# Shaping a minibinder against D-alanine--poly(phosphoribitol) ligase subunit 2

A tyrosine stands out from a helix of D-alanine--poly(phosphoribitol) ligase subunit 2 from Kordia, with leucines and isoleucines beside it and glutamates nearby. This surface is the target of an 85-residue minibinder. Every structure and binding effect described here is computed rather than measured, however plausible it looks.

Target sequence: MKEKFAIILSEILENTITPENIPEDVDLISYFEITSLNMIYLMLEIENVFDVEVNLEEVDVKTFFTYKSIKEFIEREQS

Starting binder sequence: SLEVTAKWGAIYIVFTIDENGDAYARPYDSKGRPLFHDRIELEDPKDLRMAIKVAKQLQKKADPETREALQEIIDELEEALEAAQ

A model of the two together, with the target as the first chain:
């Protein structure tokens, strides 16, 4: 999971990001200086890469602010 | 000017190319409220590249009419990107 997520982040940041570079429970927006458009792309790619649905009427957008919460979301939707 | 609305579940994104050729993107929630205070200006090559990626992802999900309209936006964004590099 974290390796695929690192690939998405690398596309966003246009730099190679490894799983070791991704903090688990830190606000990714401020840590990596992610824009709002970057966040939209991140959520779209989470749907495509992990084959899940992101429905912002049911899921708080804050779910996508940390790797820990993103991982928990993906695990719930895949189970 | 060109304006294309692309839906993604409960939100939608409006891409705009104005009379001067300036590009913008603005996401909205299901109630039509902007998700962000201002439009996202697409001038920097990095922002233009991200907007193209987002538009292409939305194009894959769109009906045929919206896919064609998004292709026009993508073409304009790619021209803007080429000019900015």
């Amino acid at each position: 999971m974290k390796e695929k997520f690192a690939i998405i982040l690398s596309e966003i940041l246009e730099n190679t990001i490894t799983p070791e570079n991704i903090p688990e429970d830190v606000d990714l927006i401020s840590y990596f200086e992610i824009t709002s458009l970057n966040m939209i792309y991140l959520m779209l790619e989470i749907e495509n890469v992990f084959d899940v649905e992101v429905n912002l009427e049911e899921v708080d957008v804050k779910t996508f602010f940390t790797y820990k919460s993103i991982k928990e979301f993906i695990e719930r939707e895949q189970s | 000017s060109l304006e294309v609305t692309a839906k993604w579940g409960a939100i939608y994104i409006v891409f705009t190319i104005d009379e001067n050729g300036d590009a913008y993107a603005r996401p909205y929630d299901s109630k039509g409220r902007p998700l962000f205070h201002d439009r996202i200006e697409l001038e920097d090559p990095k922002d233009l590249r991200m907007a193209i990626k987002v538009a292409k992802q939305l194009q894959k999900k769109a009906d045929p009419e919206t896919r064609e309209a998004l292709q026009e936006i993508i073409d304009e964004l790619e021209e803007a990107l080429e000019a900015a590099q």

In the starting complex, M50, K53 and V54 on the binder's first helix meet that tyrosine, Y41. Binder W8 lies against target I40, M43, L44 and V54 and hydrogen-bonds to E47. Each mutation is made in the binder and compared with the baseline, the best design so far.

## I40V

As far as binding the target goes, I40V is predicted to be beneficial. This loop residue loses one carbon but still rests on target L37. Binder A25, P27 and F36 gain contacts with target L37, I40 and M39, respectively, while binder R49 packs less closely against target E14. The smaller side chain may let its neighbours settle onto the target. The mutant becomes the baseline.

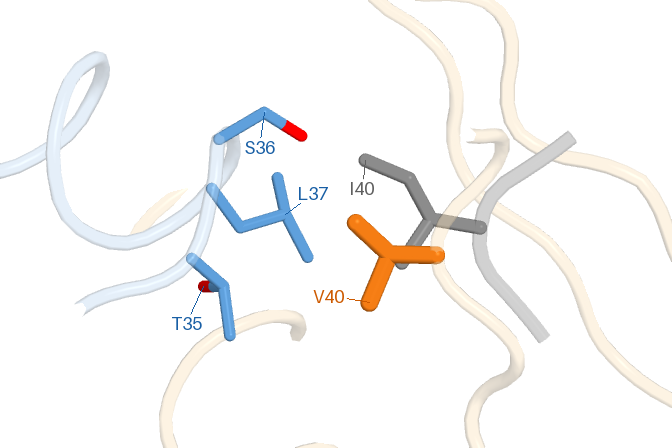
I40V is shown with the old side chain in gray, the new one in orange, and target T35, S36 and L37 in blue. Dashes in these pictures mark polar contacts in a single prediction; the text goes by what most predictions agree on, which may be fewer bonds.

## R49H

From what the model says, R49H likely diminishes binding. Arginine on the first helix forms a salt bridge with target E14, which the shorter, mostly uncharged histidine hardly reaches. Binder K46 also loses its packing against target L13. The missing charge pair probably explains the cost, and R49 stays.

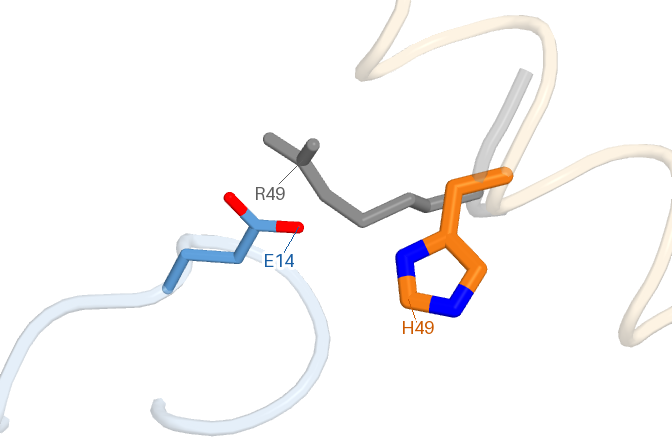
R49H is shown beside target E14.

## L42E

For the binder carrying L42E, the modelled association is disfavored relative to the baseline. The loop leucine only grazes target L37, and glutamate finds no lasting partner. A charge near a nonpolar patch may be costly, though the contacts say little. L42 stays.

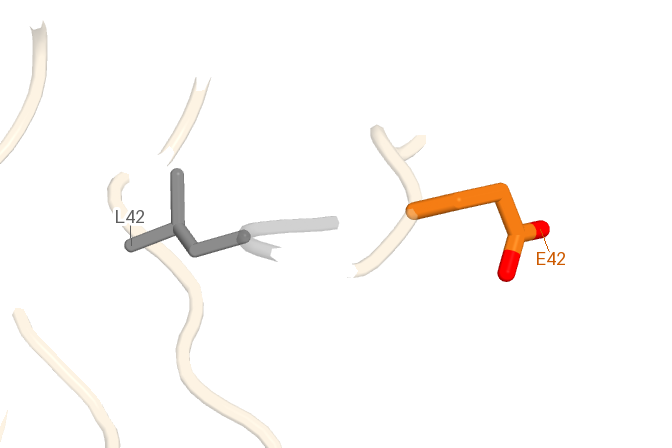
L42E is shown with the old binder superimposed on the new pose and no target residue near enough to draw.

## Q57L

In terms of predicted binding, Q57L is highly beneficial. Glutamine on the first helix touches target L44 and hydrogen-bonds to E45 and N48. Leucine gives up those bonds and lies against both Y41 and L44. Elsewhere, binder D38 and V40 gain contacts with target S36 and T35, while binder M50 leaves target N38.

Exposed hydrogen bonds compete with water, so covering nonpolar surface plausibly repays their loss. The baseline now carries I40V+Q57L.

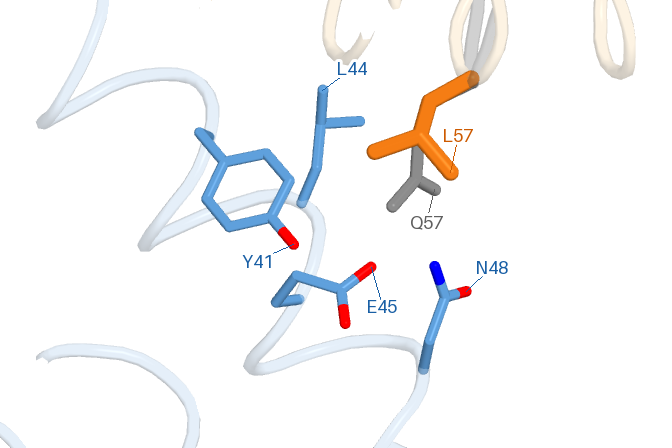
Q57L is shown among target Y41, L44, E45 and N48.

## A10G

The model suggests that A10G has little effect on binding. The loop alanine rests on target E57, whereas glycine only brushes N55 and E57. Binder G9 gains a backbone hydrogen bond with target L56, but binder L35 loses its contact there. These and other shifts may cancel, and the baseline is unchanged.

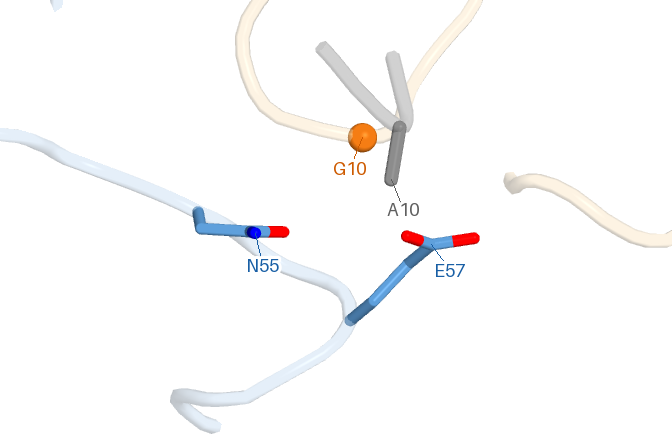
A10G is shown near target N55 and E57.

## A69L

With A69L, the computed association is on par with the baseline. Neither side chain at this position on the second helix keeps contact with the target, which fits the outcome. A69 stays.

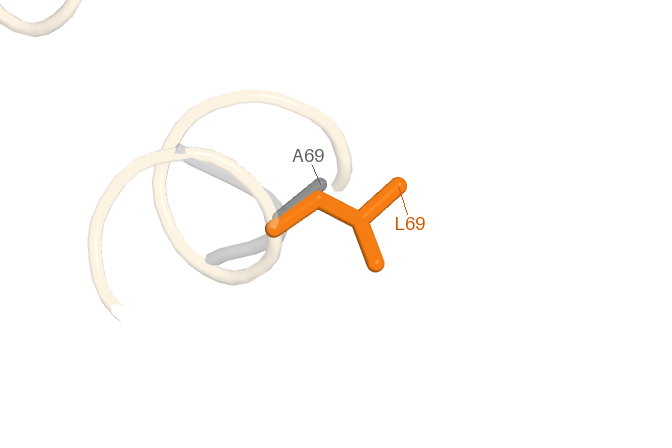
A69L is shown with no target residue close enough to draw.

## I13T

For target binding, I13T is expected to be neutral. Isoleucine on the second strand contacts target I40, while threonine only skims L37 and I40. Binder I11 picks up contact with target I40 and may compensate. The mutation is not carried forward.

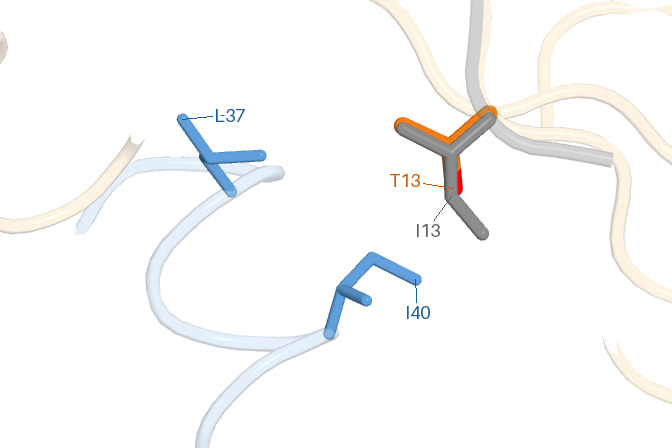
I13T is shown beside target L37 and I40.

## D47N

According to the model, D47N likely leaves binding unchanged. Aspartate and asparagine on the first helix both make only glancing contact with target T35 and L37, suggesting that the charge contributes little. D47 stays.

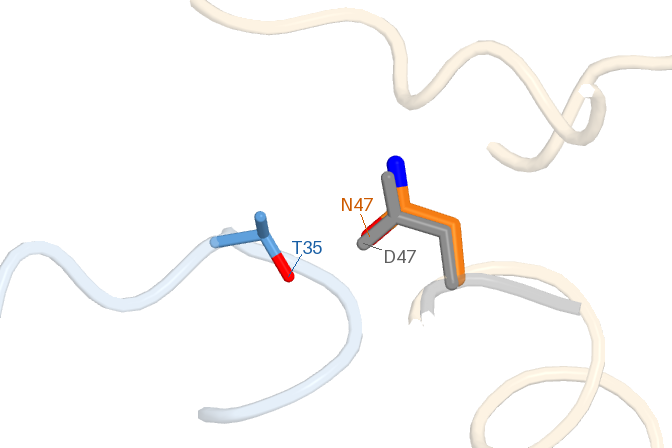
D47N is shown near target T35.

## F36Q

For the F36Q mutant, predicted association is strongly disfavored relative to the baseline. The loop phenylalanine nestles among target I29, S36, M39, V61 and F65. Glutamine keeps only S36, to which it hydrogen-bonds, and binder A25, P27 and L35 lose contacts too. A polar bond apparently cannot replace a ring in this largely hydrophobic pocket. F36 stays.

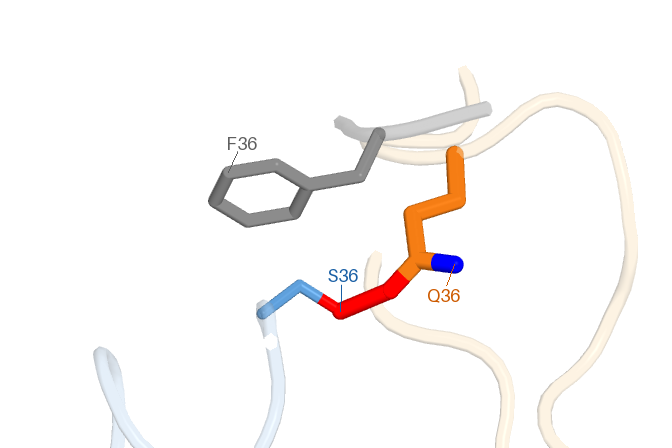
F36Q is shown at target S36, with the old binder superimposed on the new pose.

## L35M

Where binding is concerned, L35M is predicted to be detrimental. The loop leucine sits against target L56 and V61, which methionine scarcely touches, and binder D38 loses its hydrogen bonds to target S36. Both side chains are hydrophobic, so leucine's branched shape probably matters. L35 stays.

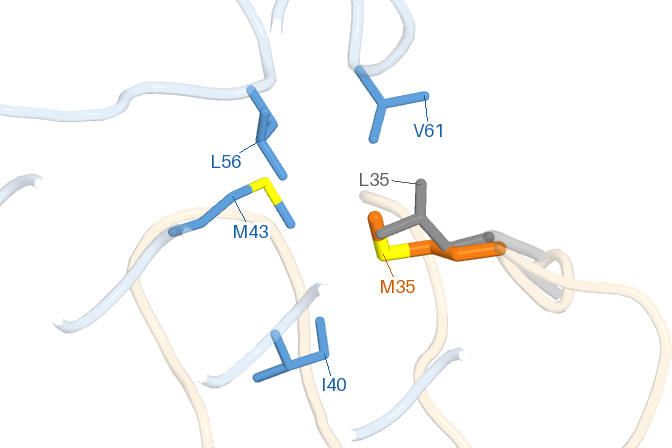
L35M is shown with target I40, M43, L56 and V61.

## L57D

The model indicates that L57D likely weakens binding greatly. Aspartate abandons leucine's contacts with target Y41 and L44 and puts a negative charge on the first helix near target E45. Lost packing and repulsion probably combine. The nonpolar patch seems to suit leucine better than either glutamine or aspartate, and L57 stays.

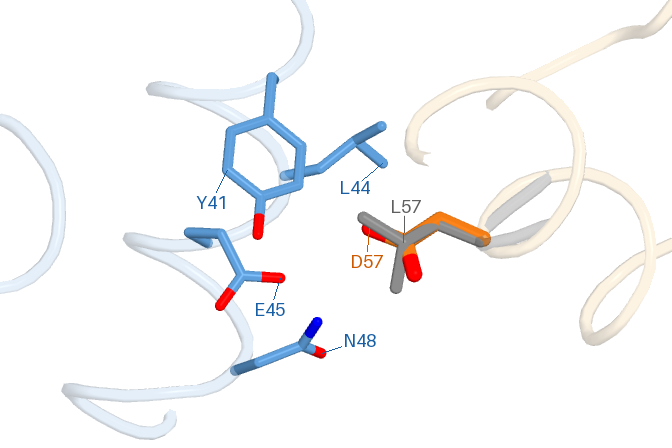
L57D is shown among target Y41, L44, E45 and N48.

## E76A

With E76A, the modelled association is far less favorable than the baseline's. Neither residue at this position on the second helix has a lasting target contact. Binder P27 and D38 lose interactions with target S36, but the contacts do not explain how the mutation brings about so large an effect. E76 stays.

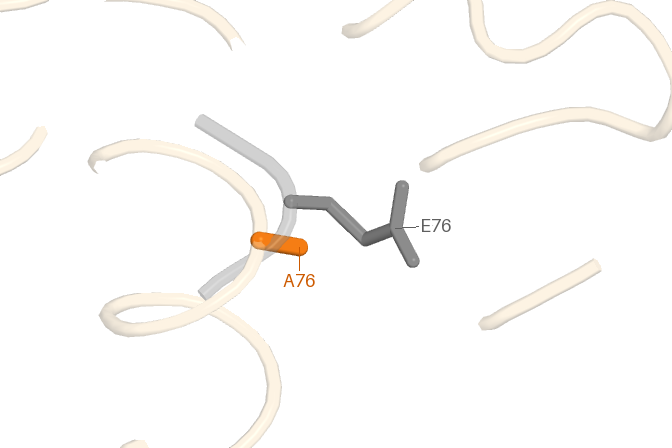
E76A is shown with no target residue within drawing range.

## S30Y

As far as predicted binding goes, S30Y is highly detrimental. The loop serine grazes target E57, and tyrosine presses against it, yet binder D38 loses its hydrogen bonds and packing with target S36. The bulky ring may gain its local contact by shifting the binder. S30 stays.

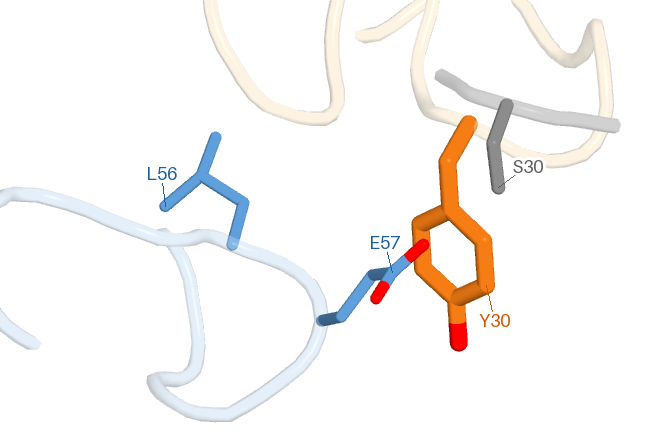
S30Y is shown beside target L56 and E57.

## K53V

By the model's account, K53V likely diminishes binding sharply. Both side chains touch target Y41 from the first helix, but binder D38 again loses its hold on target S36. Valine is branched close to the backbone and suits helices less well, which may matter, although the local contacts offer no explanation. K53 stays.

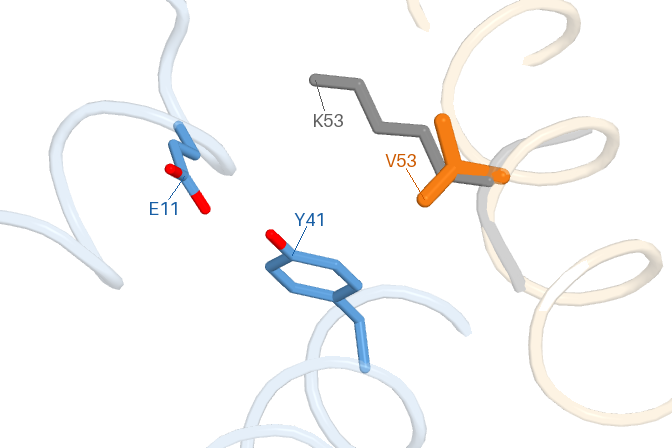
K53V is shown with target E11 and Y41.

## D38P

For the binder carrying D38P, computed association is disfavored relative to the baseline. The loop aspartate hydrogen-bonds to both the backbone and side chain of target S36. Proline's side chain can do neither, and binder V40 also leaves target T35. New contacts from binder F36 to target I40 and M43 apparently fail to compensate. D38 stays.

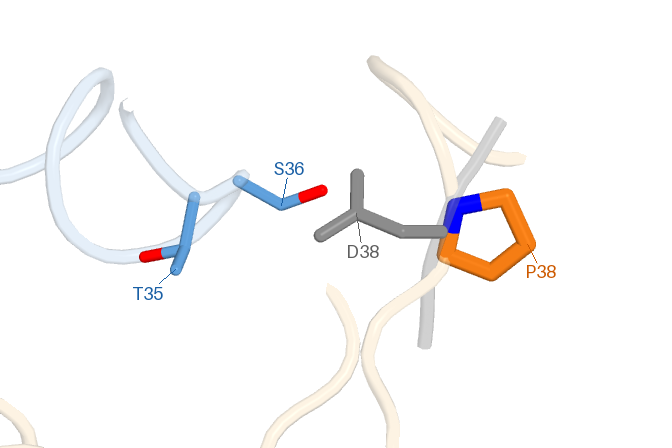
D38P is shown beside target T35 and S36.

## M50V

For binding, M50V is expected to be strongly detrimental. Methionine on the first helix spans target I12, L37 and Y41, whereas valine misses I12. Binder W8 also loses its hydrogen bond to target E47, and binder L35 and F36 lose some packing. Length seems to matter here, and M50 stays.

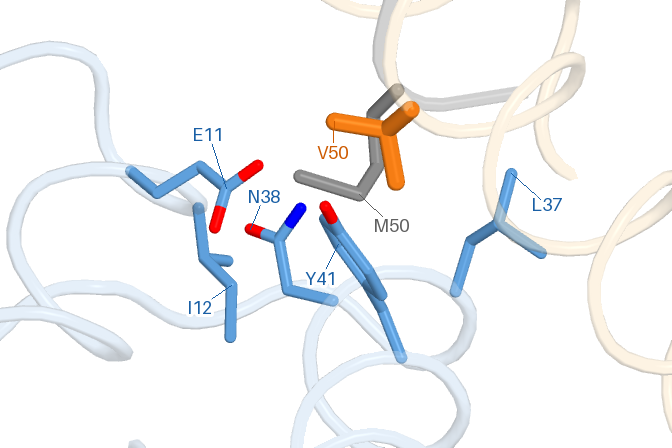
M50V is shown among target E11, I12, L37, N38 and Y41.

## I13V

From what the model says, I13V likely has no effect on binding. Valine preserves the second strand's contact with target I40. Together with the threonine mutant, this suggests that the position tolerates somewhat smaller branched residues. I13 stays.

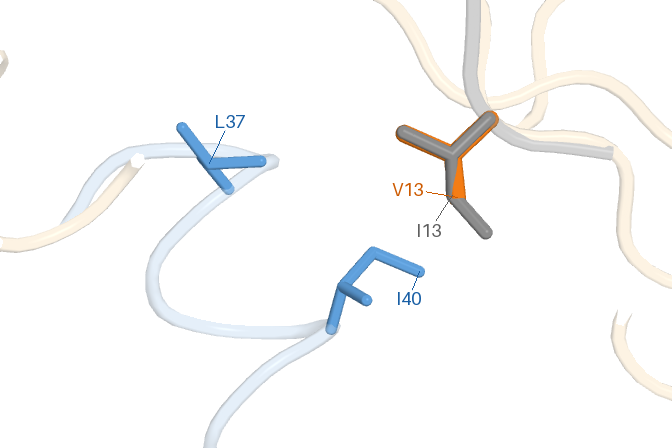
I13V is shown near target L37 and I40.

## I40V+Q57L and what the target wants

The best design carries I40V+Q57L. It is predicted to bind far better than the starting binder, and its interface is modelled with confidence.

Final binder sequence: SLEVTAKWGAIYIVFTIDENGDAYARPYDSKGRPLFHDRVELEDPKDLRMAIKVAKLLQKKADPETREALQEIIDELEEALEAAQ

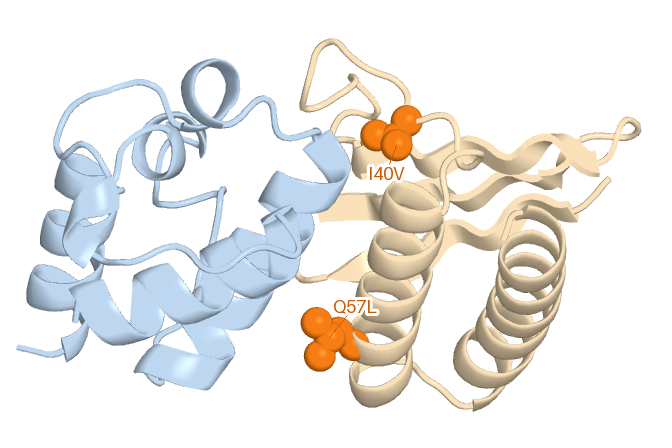
The final complex is shown with the target in pale blue, the binder in pale orange, and the side chains changed by I40V+Q57L as orange spheres.

The predictions favor a closely fitted hydrophobic centre. On the binder's first helix, this means leucine at 57 against target Y41 and L44, and a long nonpolar side chain at 50 that reaches target I12. In the binder's loops, it means an aromatic ring at 36, leucine at 35 and a compact valine at 40. Binder W8, V54 and L58 also cover nonpolar surface, though no mutant tests them.

Around that centre, the predictions favor matched polar partners: binder D38 for target S36, and binder R49 for target E14. They disfavor acidic residues at binder positions 42 and 57, a bulky ring at 30, and valine at 50 or 53. They also favor keeping binder E76, for reasons the interface does not reveal. Binder positions 10, 13, 47 and 69 tolerate the substitutions tried, without predicted gain.